Biochemist: What surface does the antibody Fv cover on this phasin protein from Altererythrobacter?
Target: MERQTTPGQRTAVTSAGFAERWREVHRAGQEIAAMAALSKESLSGELERFPEEIEAIGGARWTLAQETLSDIDAMLRPGLSALRAIAARGQDTTAPALALWREFHASRSALMALTVSQPLAEAPVTAERITA
Starting design: VH: EVQLVESGGGLMRPGGSLKLSCAASGFYLLFSGMSWVRQTPEKRLEWVAYISSDGSEIYYADTEKGRFTISRDNAKNTLYLQLSSLKIEDTAMYYCVRTPLYSPRSQYWGQGTSVTVSS VL: DIKMTQSPSSMYASLGERVTFTCKASQDIGFKVSWFQQRPGKSPKTLIYRAIHLIDGVPSRFSGSGSGQDYSLTISSLEYEDMGVYFCLQSYSYPRTFGGGTKLELK

A model of the two together, with the target as the first chain:
Amino acid sequence: MERQTTPGQRTAVTSAGFAERWREVHRAGQEIAAMAALSKESLSGELERFPEEIEAIGGARWTLAQETLSDIDAMLRPGLSALRAIAARGQDTTAPALALWREFHASRSALMALTVSQPLAEAPVTAERITA
Amino acid sequence: EVQLVESGGGLMRPGGSLKLSCAASGFYLLFSGMSWVRQTPEKRLEWVAYISSDGSEIYYADTEKGRFTISRDNAKNTLYLQLSSLKIEDTAMYYCVRTPLYSPRSQYWGQGTSVTVSS
Amino acid sequence: DIKMTQSPSSMYASLGERVTFTCKASQDIGFKVSWFQQRPGKSPKTLIYRAIHLIDGVPSRFSGSGSGQDYSLTISSLEYEDMGVYFCLQSYSYPRTFGGGTKLELK
């Protein structure tokens, strides 16, 4: 029975663990893209630098990035497993794979936006907002 | 374009049973956890049940445990909620909701189907 | 169960005004908060997930913030179409629980 969760238990990772998980979700993304008949996307440039950049920002954004990456992983793992089952039955994976890849792409874009120099709304200084 | 369309609501007597359906289009249920949420006549929102994308994890609110059954048919892109042993307190608008709330894409709520339980 | 407390229960605001909704959890919920808008006569619509991420198509005047137990939703410049009730939901643990809502009315 999974009716209880410990705070942060499923999503907390170290900086080295974050970069490794980042690479893992991209390996899954590449397989999904292939099943969707999309061009390969290399893990280079901006994508490759993201783990170092978000960790360097630190604070609440770093914490949120760790949680969001965990959410992406939790979406991709069962999704890829389902696609492999469709493929194993000899069925066409193109449409469902494209749908899953689009979800991955959108979620990754939201995660990477955490490194934007202009913060969303404000830096998360909640005490000031709550008391005002 | 994501759409969720609930159906199967109606007027029931206490102790009755009813099966709600939610037809999904514009996305694959195969990739999403799904929930049922209800809105009481007092306009409070109450989470009712959750089922994971592959059906391996299912959770119910404590007050509905043992009376309601959530299920899914991924091939038909349809979610279900079987309501049994209905009580007056189960009167609400029932919504199906795409869960988890981890993606920036699309609307995640249906239009709702009304369940009224009265003597 | 995690209790979600929304305050105020009602507010009045003028067009163009900055409006902030508050939601407090009874424990740390690790950004696992979503915000919903329910316009009169309509079903709820998700605005924000994971405390700060806007759902596609939600106007940029909406933003989310907070951490730990304290979360906020802000409308930078109120528009007529923003009238309705705003709910928060924690997705940290089961059972998932909603706040009681804050009704936004035109002054």

Structural biologist: A mostly helical face, with nonpolar patches around L64 and P96 and acidic side chains at E67, D71 and E103. Numbering is sequential along each chain. Every structure and outcome here is computed, with no experimental confirmation. Binder residues carry VH or VL; the rest belong to the target.

Biochemist: VH F31 rests on G79, L83, P96 and L100, and VL I52 on L64 and L120. What is the expected outcome of VH F31L/VL I52L?

Structural biologist: Much weaker predicted binding. VH L31 trades G79 for A99, VL L52 loses steady contact, and the Fv shifts, breaking the VL R50 salt bridge to E67. Shape may matter beyond hydrophobicity, but either swap could be responsible.

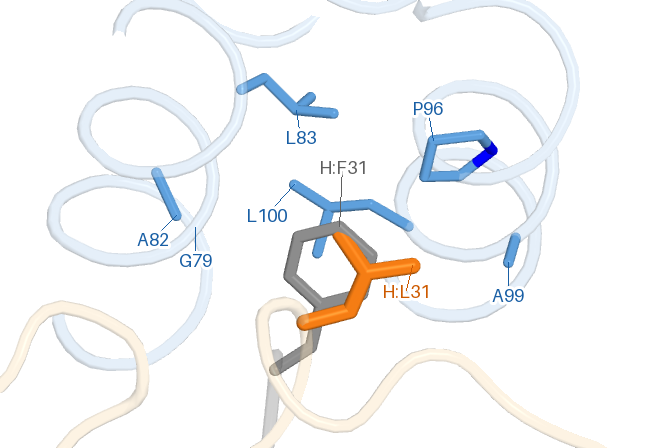
VH F31L near G79, L83, P96 and L100, with the old side chain gray, the new orange and target residues blue. Dashes in these pictures mark polar contacts in a single prediction; only those that persist from model to model count as bonds in the text.

Biochemist: VH Y28 lies against A95, P96 and A99, while VL Y92 grazes T6 and G8. Is VH Y28K/VL Y92N predicted to bind any differently?

Structural biologist: Yes, far more weakly, by prediction. Neither replacement holds a contact. Charged, flexible lysine seems a poor substitute for a ring on that nonpolar patch.

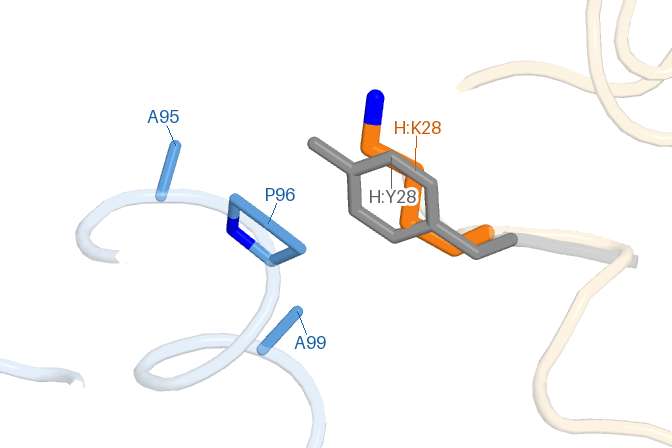
VH Y28K near A95, P96 and A99.

Biochemist: VL G30 brushes E67, and VL S93 has no steady partner. Is VL G30R/S93E a help or a liability?

Structural biologist: It improves predicted binding and becomes the working design. VL R30 forms a salt bridge with E67, while VL E93 stays free. Reaching an acid that glycine cannot pair with is the likely benefit, though neither swap is isolated.

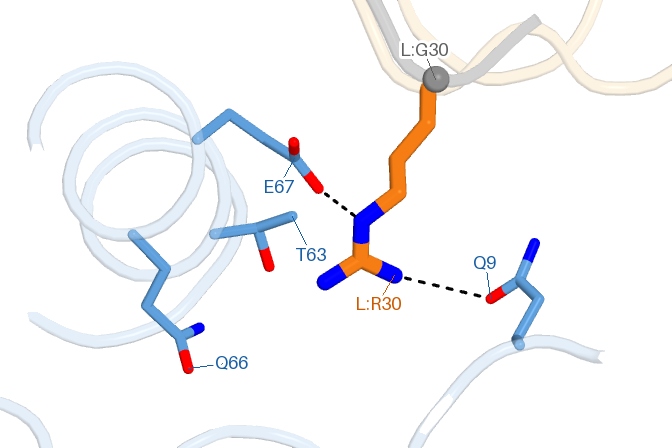
VL G30R near T63, Q66 and E67.

Biochemist: VH L30 touches A82. Would VH L30W/VL E93L be expected to raise or lower binding relative to the new working design?

Structural biologist: It is predicted to lower it sharply. VH W30 spreads over A82, L83, I86 and P96, and VL L93 finds no partner. The added contacts don't explain the drop; bulk might unsettle the fit, or the lost charge might matter.

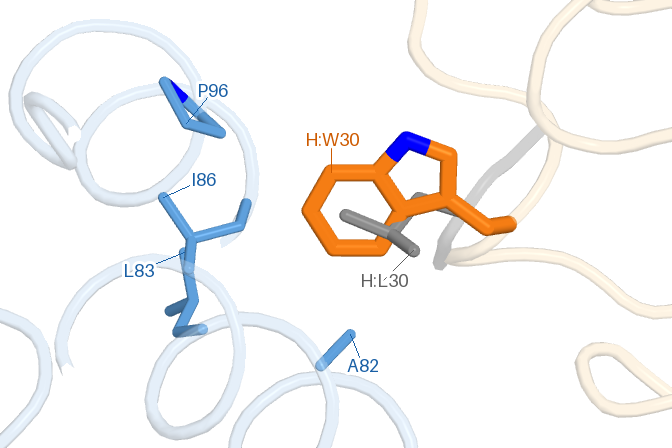
VH L30W near A82, L83, I86 and P96.

Biochemist: How does VH Y28N/VL Y94H alter recognition? The first tyrosine covers A95, P96 and A99; the second has no steady contact.

Structural biologist: Modelled recognition worsens greatly. Neither new residue engages the target. Asparagine is probably too short and polar to cover the patch.

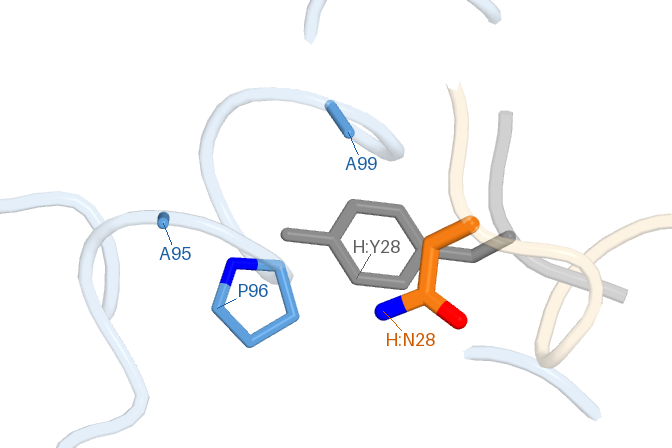
VH Y28N near A95, P96 and A99.

Biochemist: VH R105 lies along R102, E103 and A106, forming a salt bridge with E103. What does VH Y28T/R105E, which also replaces that ring, do to computed affinity?

Structural biologist: It greatly reduces predicted affinity. VH T28 only skims A99, and VH E105 keeps just A106. Lost packing and an acid facing E103 could both contribute.

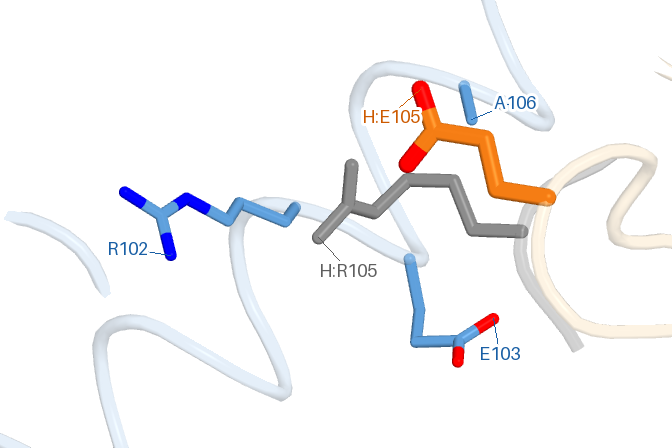
VH R105E near R102, E103 and A106.

Biochemist: VH Y102 leans on D71. What should we expect from VH Y28M/Y102H, again replacing the ring over A95, P96 and A99?

Structural biologist: Diminished binding is expected. VH M28 retains only P96, while VH H102 still meets D71. Methionine's partial hold on the patch may explain a milder loss than with polar replacements.

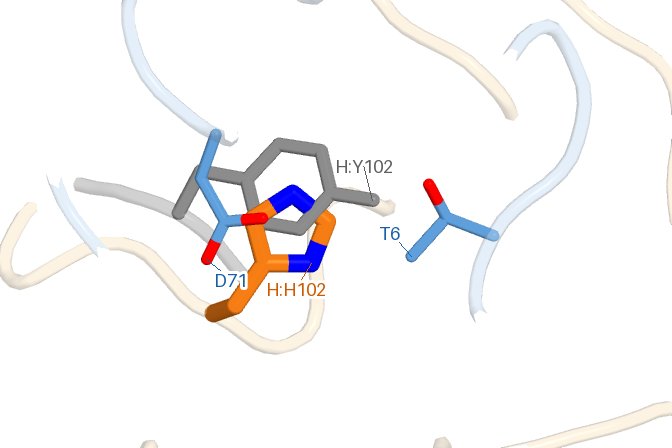
VH Y102H near T6 and D71.

Biochemist: VH F31 sits among G79, L83, P96 and L100, and VH Y59 has no steady partner. Would VH F31Y/Y59W change predicted binding?

Structural biologist: Yes, the model has it binding far more weakly. VH Y31 hydrogen-bonds to the P96 backbone but loses L83, and VH W59 just brushes P7. The hydroxyl may disturb the ring's fit, though the tryptophan could also be costly.

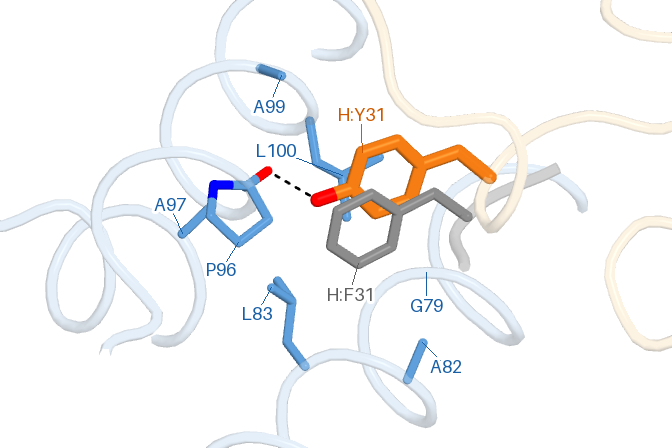
VH F31Y near G79, L83, P96 and L100.

Biochemist: VL Y92 now grazes P7 and Q9, and VH Y28 still covers its patch. Does VH Y28L/VL Y92T help or hinder?

Structural biologist: It's a predicted liability. VH L28 holds P96 but not A95 or A99, and VL T92 loses contact. Like methionine, leucine apparently offers suitable chemistry with too little breadth.

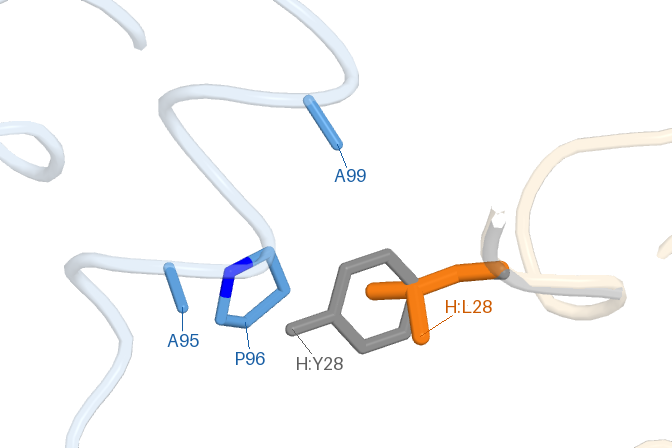
VH Y28L near A95, P96 and A99.

Biochemist: Is VH F31L/VL Y94L predicted to raise or lower binding? That replaces the ring among G79, L83, P96 and L100, plus an unengaged tyrosine.

Structural biologist: It is expected to lower it steeply. VL L94 picks up T6, but VH L31 again trades G79 for A99, and VH Y28 loses A99. Two large drops with different partners cast suspicion on VH F31L.

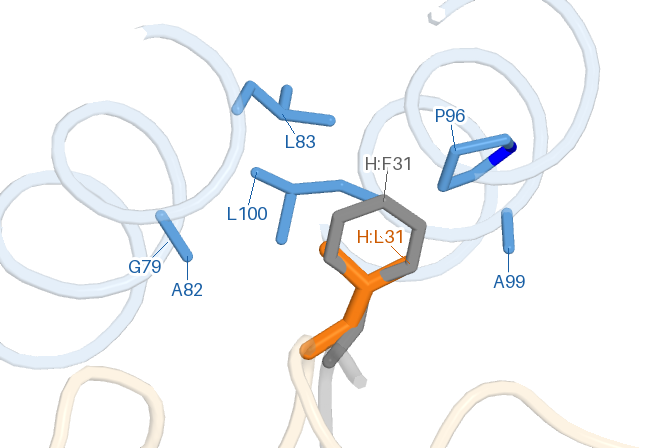
VH F31L near G79, L83, A99 and L100.

Biochemist: How does VH Y28K/VL Y92I affect recognition, with those tyrosines respectively covering A95, P96 and A99 and skimming P7 and Q9?

Structural biologist: Predicted recognition is far worse. VH K28 scarcely reaches A99, VL I92 has no steady contact, and VH R105 packs less against E103. This again suggests lysine doesn't suit the patch.

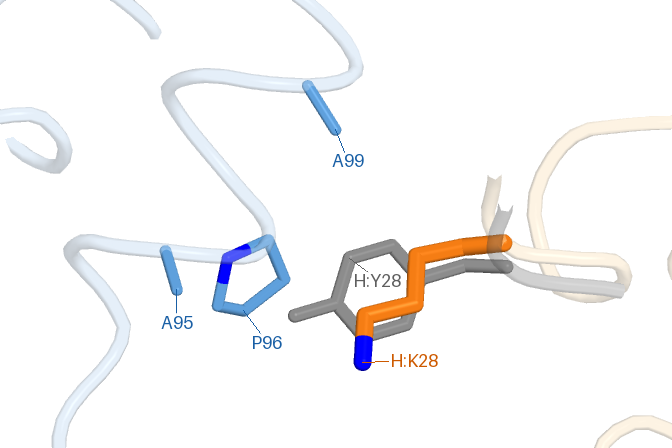
VH Y28K near A95, P96 and A99.

Biochemist: VH Y102 rests on D71, and VH Q107 has no steady partner. What does VH Y102A/Q107G do to predicted affinity?

Structural biologist: It raises computed affinity, so both swaps join the working design. VH A102 touches D71 and M75, and its backbone hydrogen-bonds to S107. VH G107 stays unengaged. Less bulk may let the loop settle closer, perhaps helped by glycine's flexibility.

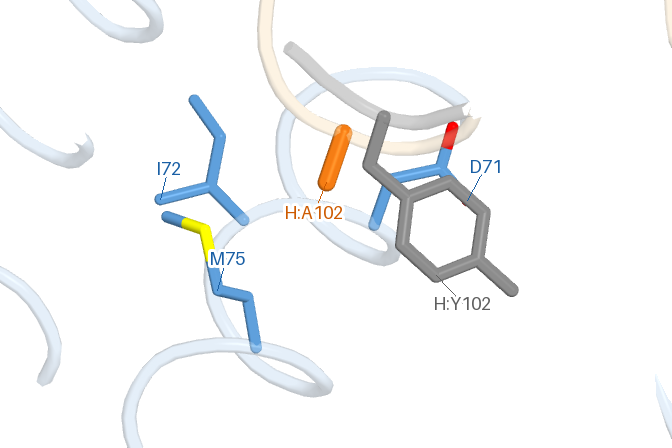
VH Y102A near D71, I72 and M75.

Biochemist: In this working design, VH L101 meets D71, and VL F31 covers A60, T63 and L64. What is expected of VH L101M/VL F31L?

Structural biologist: Little change in predicted binding, so neither swap is kept. VH M101 loses contact, VL L31 keeps T63 and L64, and VL R50 slips off L64. The lost contacts seem to matter little.

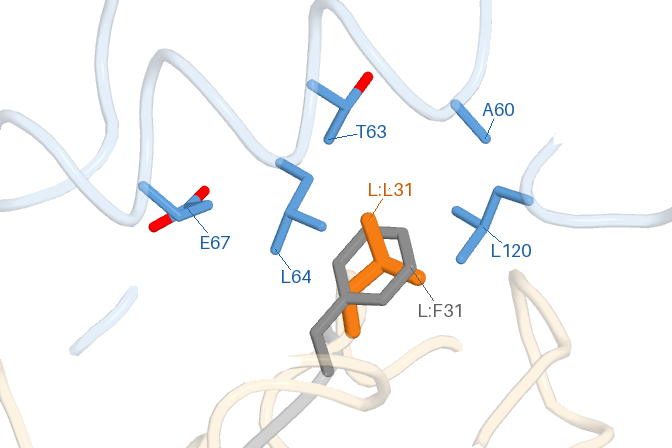
VL F31L near A60, T63 and L64.

Biochemist: VL I52 now touches L64 and L114, and VL Y94 touches Q4. Is VL I52L/Y94S expected to bind differently?

Structural biologist: No, essentially the same in the prediction. VL L52 keeps L64, and VL S94 lets go of Q4. Tolerating VL I52L here points further toward VH F31L in the first step, although the background differs.

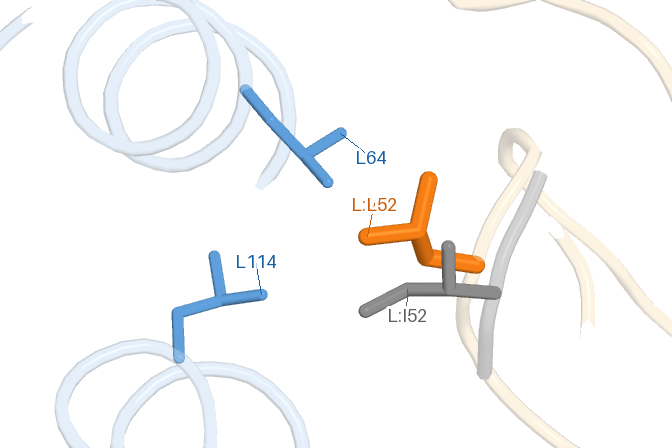
VL I52L near L64 and L114.

Biochemist: VL Y92 brushes T5 and T6, with VL Y94 on Q4. Is VL Y92Q/Y94H a gain or a liability?

Structural biologist: Neither; it's predicted to be neutral. Both replacements lose contact, suggesting that the target's N-terminal loop contributes little.

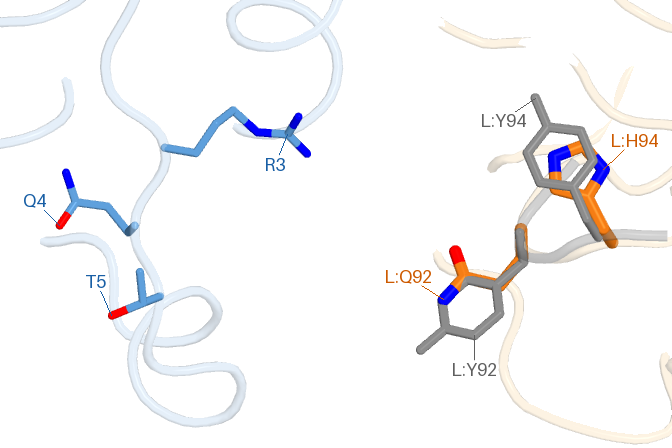
VL Y92Q/Y94H near R3, Q4 and T5.

Biochemist: VL F31 covers A60, T63 and L64, and VL I52 meets L64 and L114. Would VL F31Y/I52V be expected to raise or lower binding?

Structural biologist: Neither; it leaves predicted binding about unchanged. VL Y31 preserves the ring's contacts, and VL V52 keeps L64 without L114. Covering L64 may be enough here.

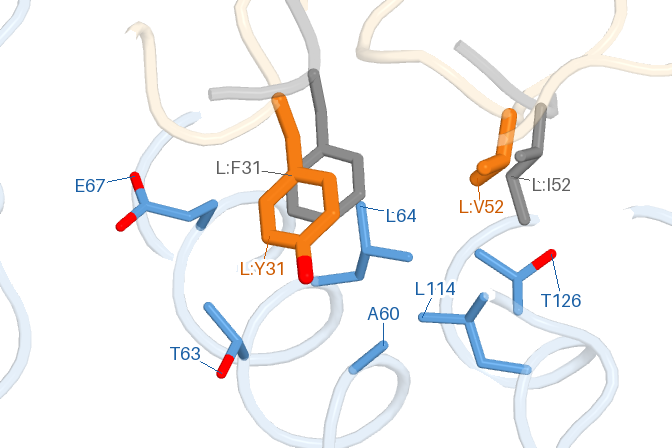
VL F31Y/I52V near A60, T63, L64 and L114.

Biochemist: How does VH Y28W/F31N alter recognition, replacing both the ring on A95, P96 and A99 and the one among G79, L83, P96 and L100?

Structural biologist: Predicted recognition is about unchanged, so the working design stays. VH W28 covers A95 and P96; VH N31 touches L100 and hydrogen-bonds to the P96 backbone. As the Fv shifts, VH L30 gains L83 and P96, while VH A102 loses its bond to S107. The broad tryptophan and repacked leucine may compensate for the missing phenylalanine.

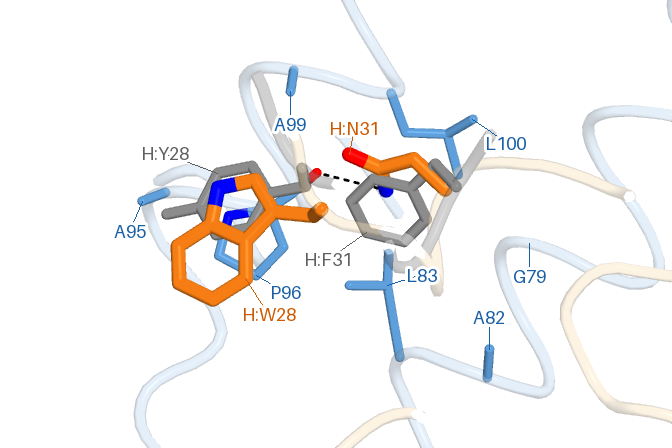
VH Y28W/F31N near L83, A95, P96 and L100.

Biochemist: Which design comes out best overall?

Structural biologist: The one carrying VH Y102A/Q107G and VL G30R/S93E. Its predicted binding is far better than the start's, and the modelled interface is confident.
Final design: VH: EVQLVESGGGLMRPGGSLKLSCAASGFYLLFSGMSWVRQTPEKRLEWVAYISSDGSEIYYADTEKGRFTISRDNAKNTLYLQLSSLKIEDTAMYYCVRTPLASPRSGYWGQGTSVTVSS VL: DIKMTQSPSSMYASLGERVTFTCKASQDIRFKVSWFQQRPGKSPKTLIYRAIHLIDGVPSRFSGSGSGQDYSLTISSLEYEDMGVYFCLQSYEYPRTFGGGTKLELK

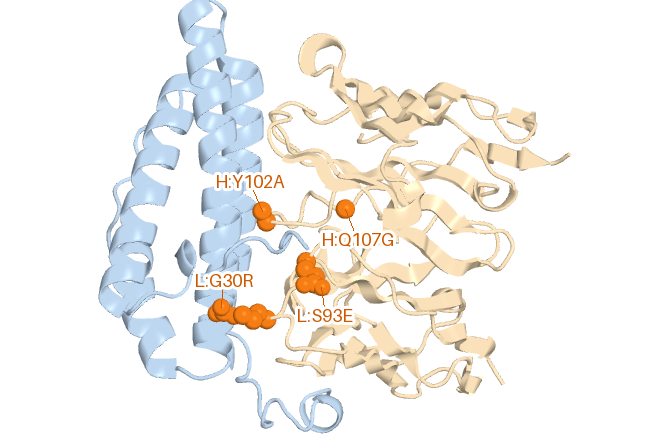
The whole final complex, with the target pale blue, the binder pale orange and side chains that differ from the start as orange spheres.

Biochemist: So what does this target want from a binder?

Structural biologist: The predictions favor a broad aromatic at VH 28 over A95 and P96, with phenylalanine at VH 31 against L83 and L100; asparagine there is tolerated alongside VH W28. They favor arginines facing the acids: VL R30 at E67, VL R50 at D71, and VH R98 and VH R105 at E103. Alanine at VH 102, paired with VH G107, suits the surface around D71 and M75. VL 31 and VL 52 accept several hydrophobic side chains against L64, while VL 92 and VL 94 appear permissive.

They argue against nonaromatic residues at VH 28, especially polar ones, and against leucine at VH 31. Tyrosine at VH 31, tryptophan at VH 30 and an acid at VH 105 also look unfavorable, though less certainly, since each appears in just one pair of swaps.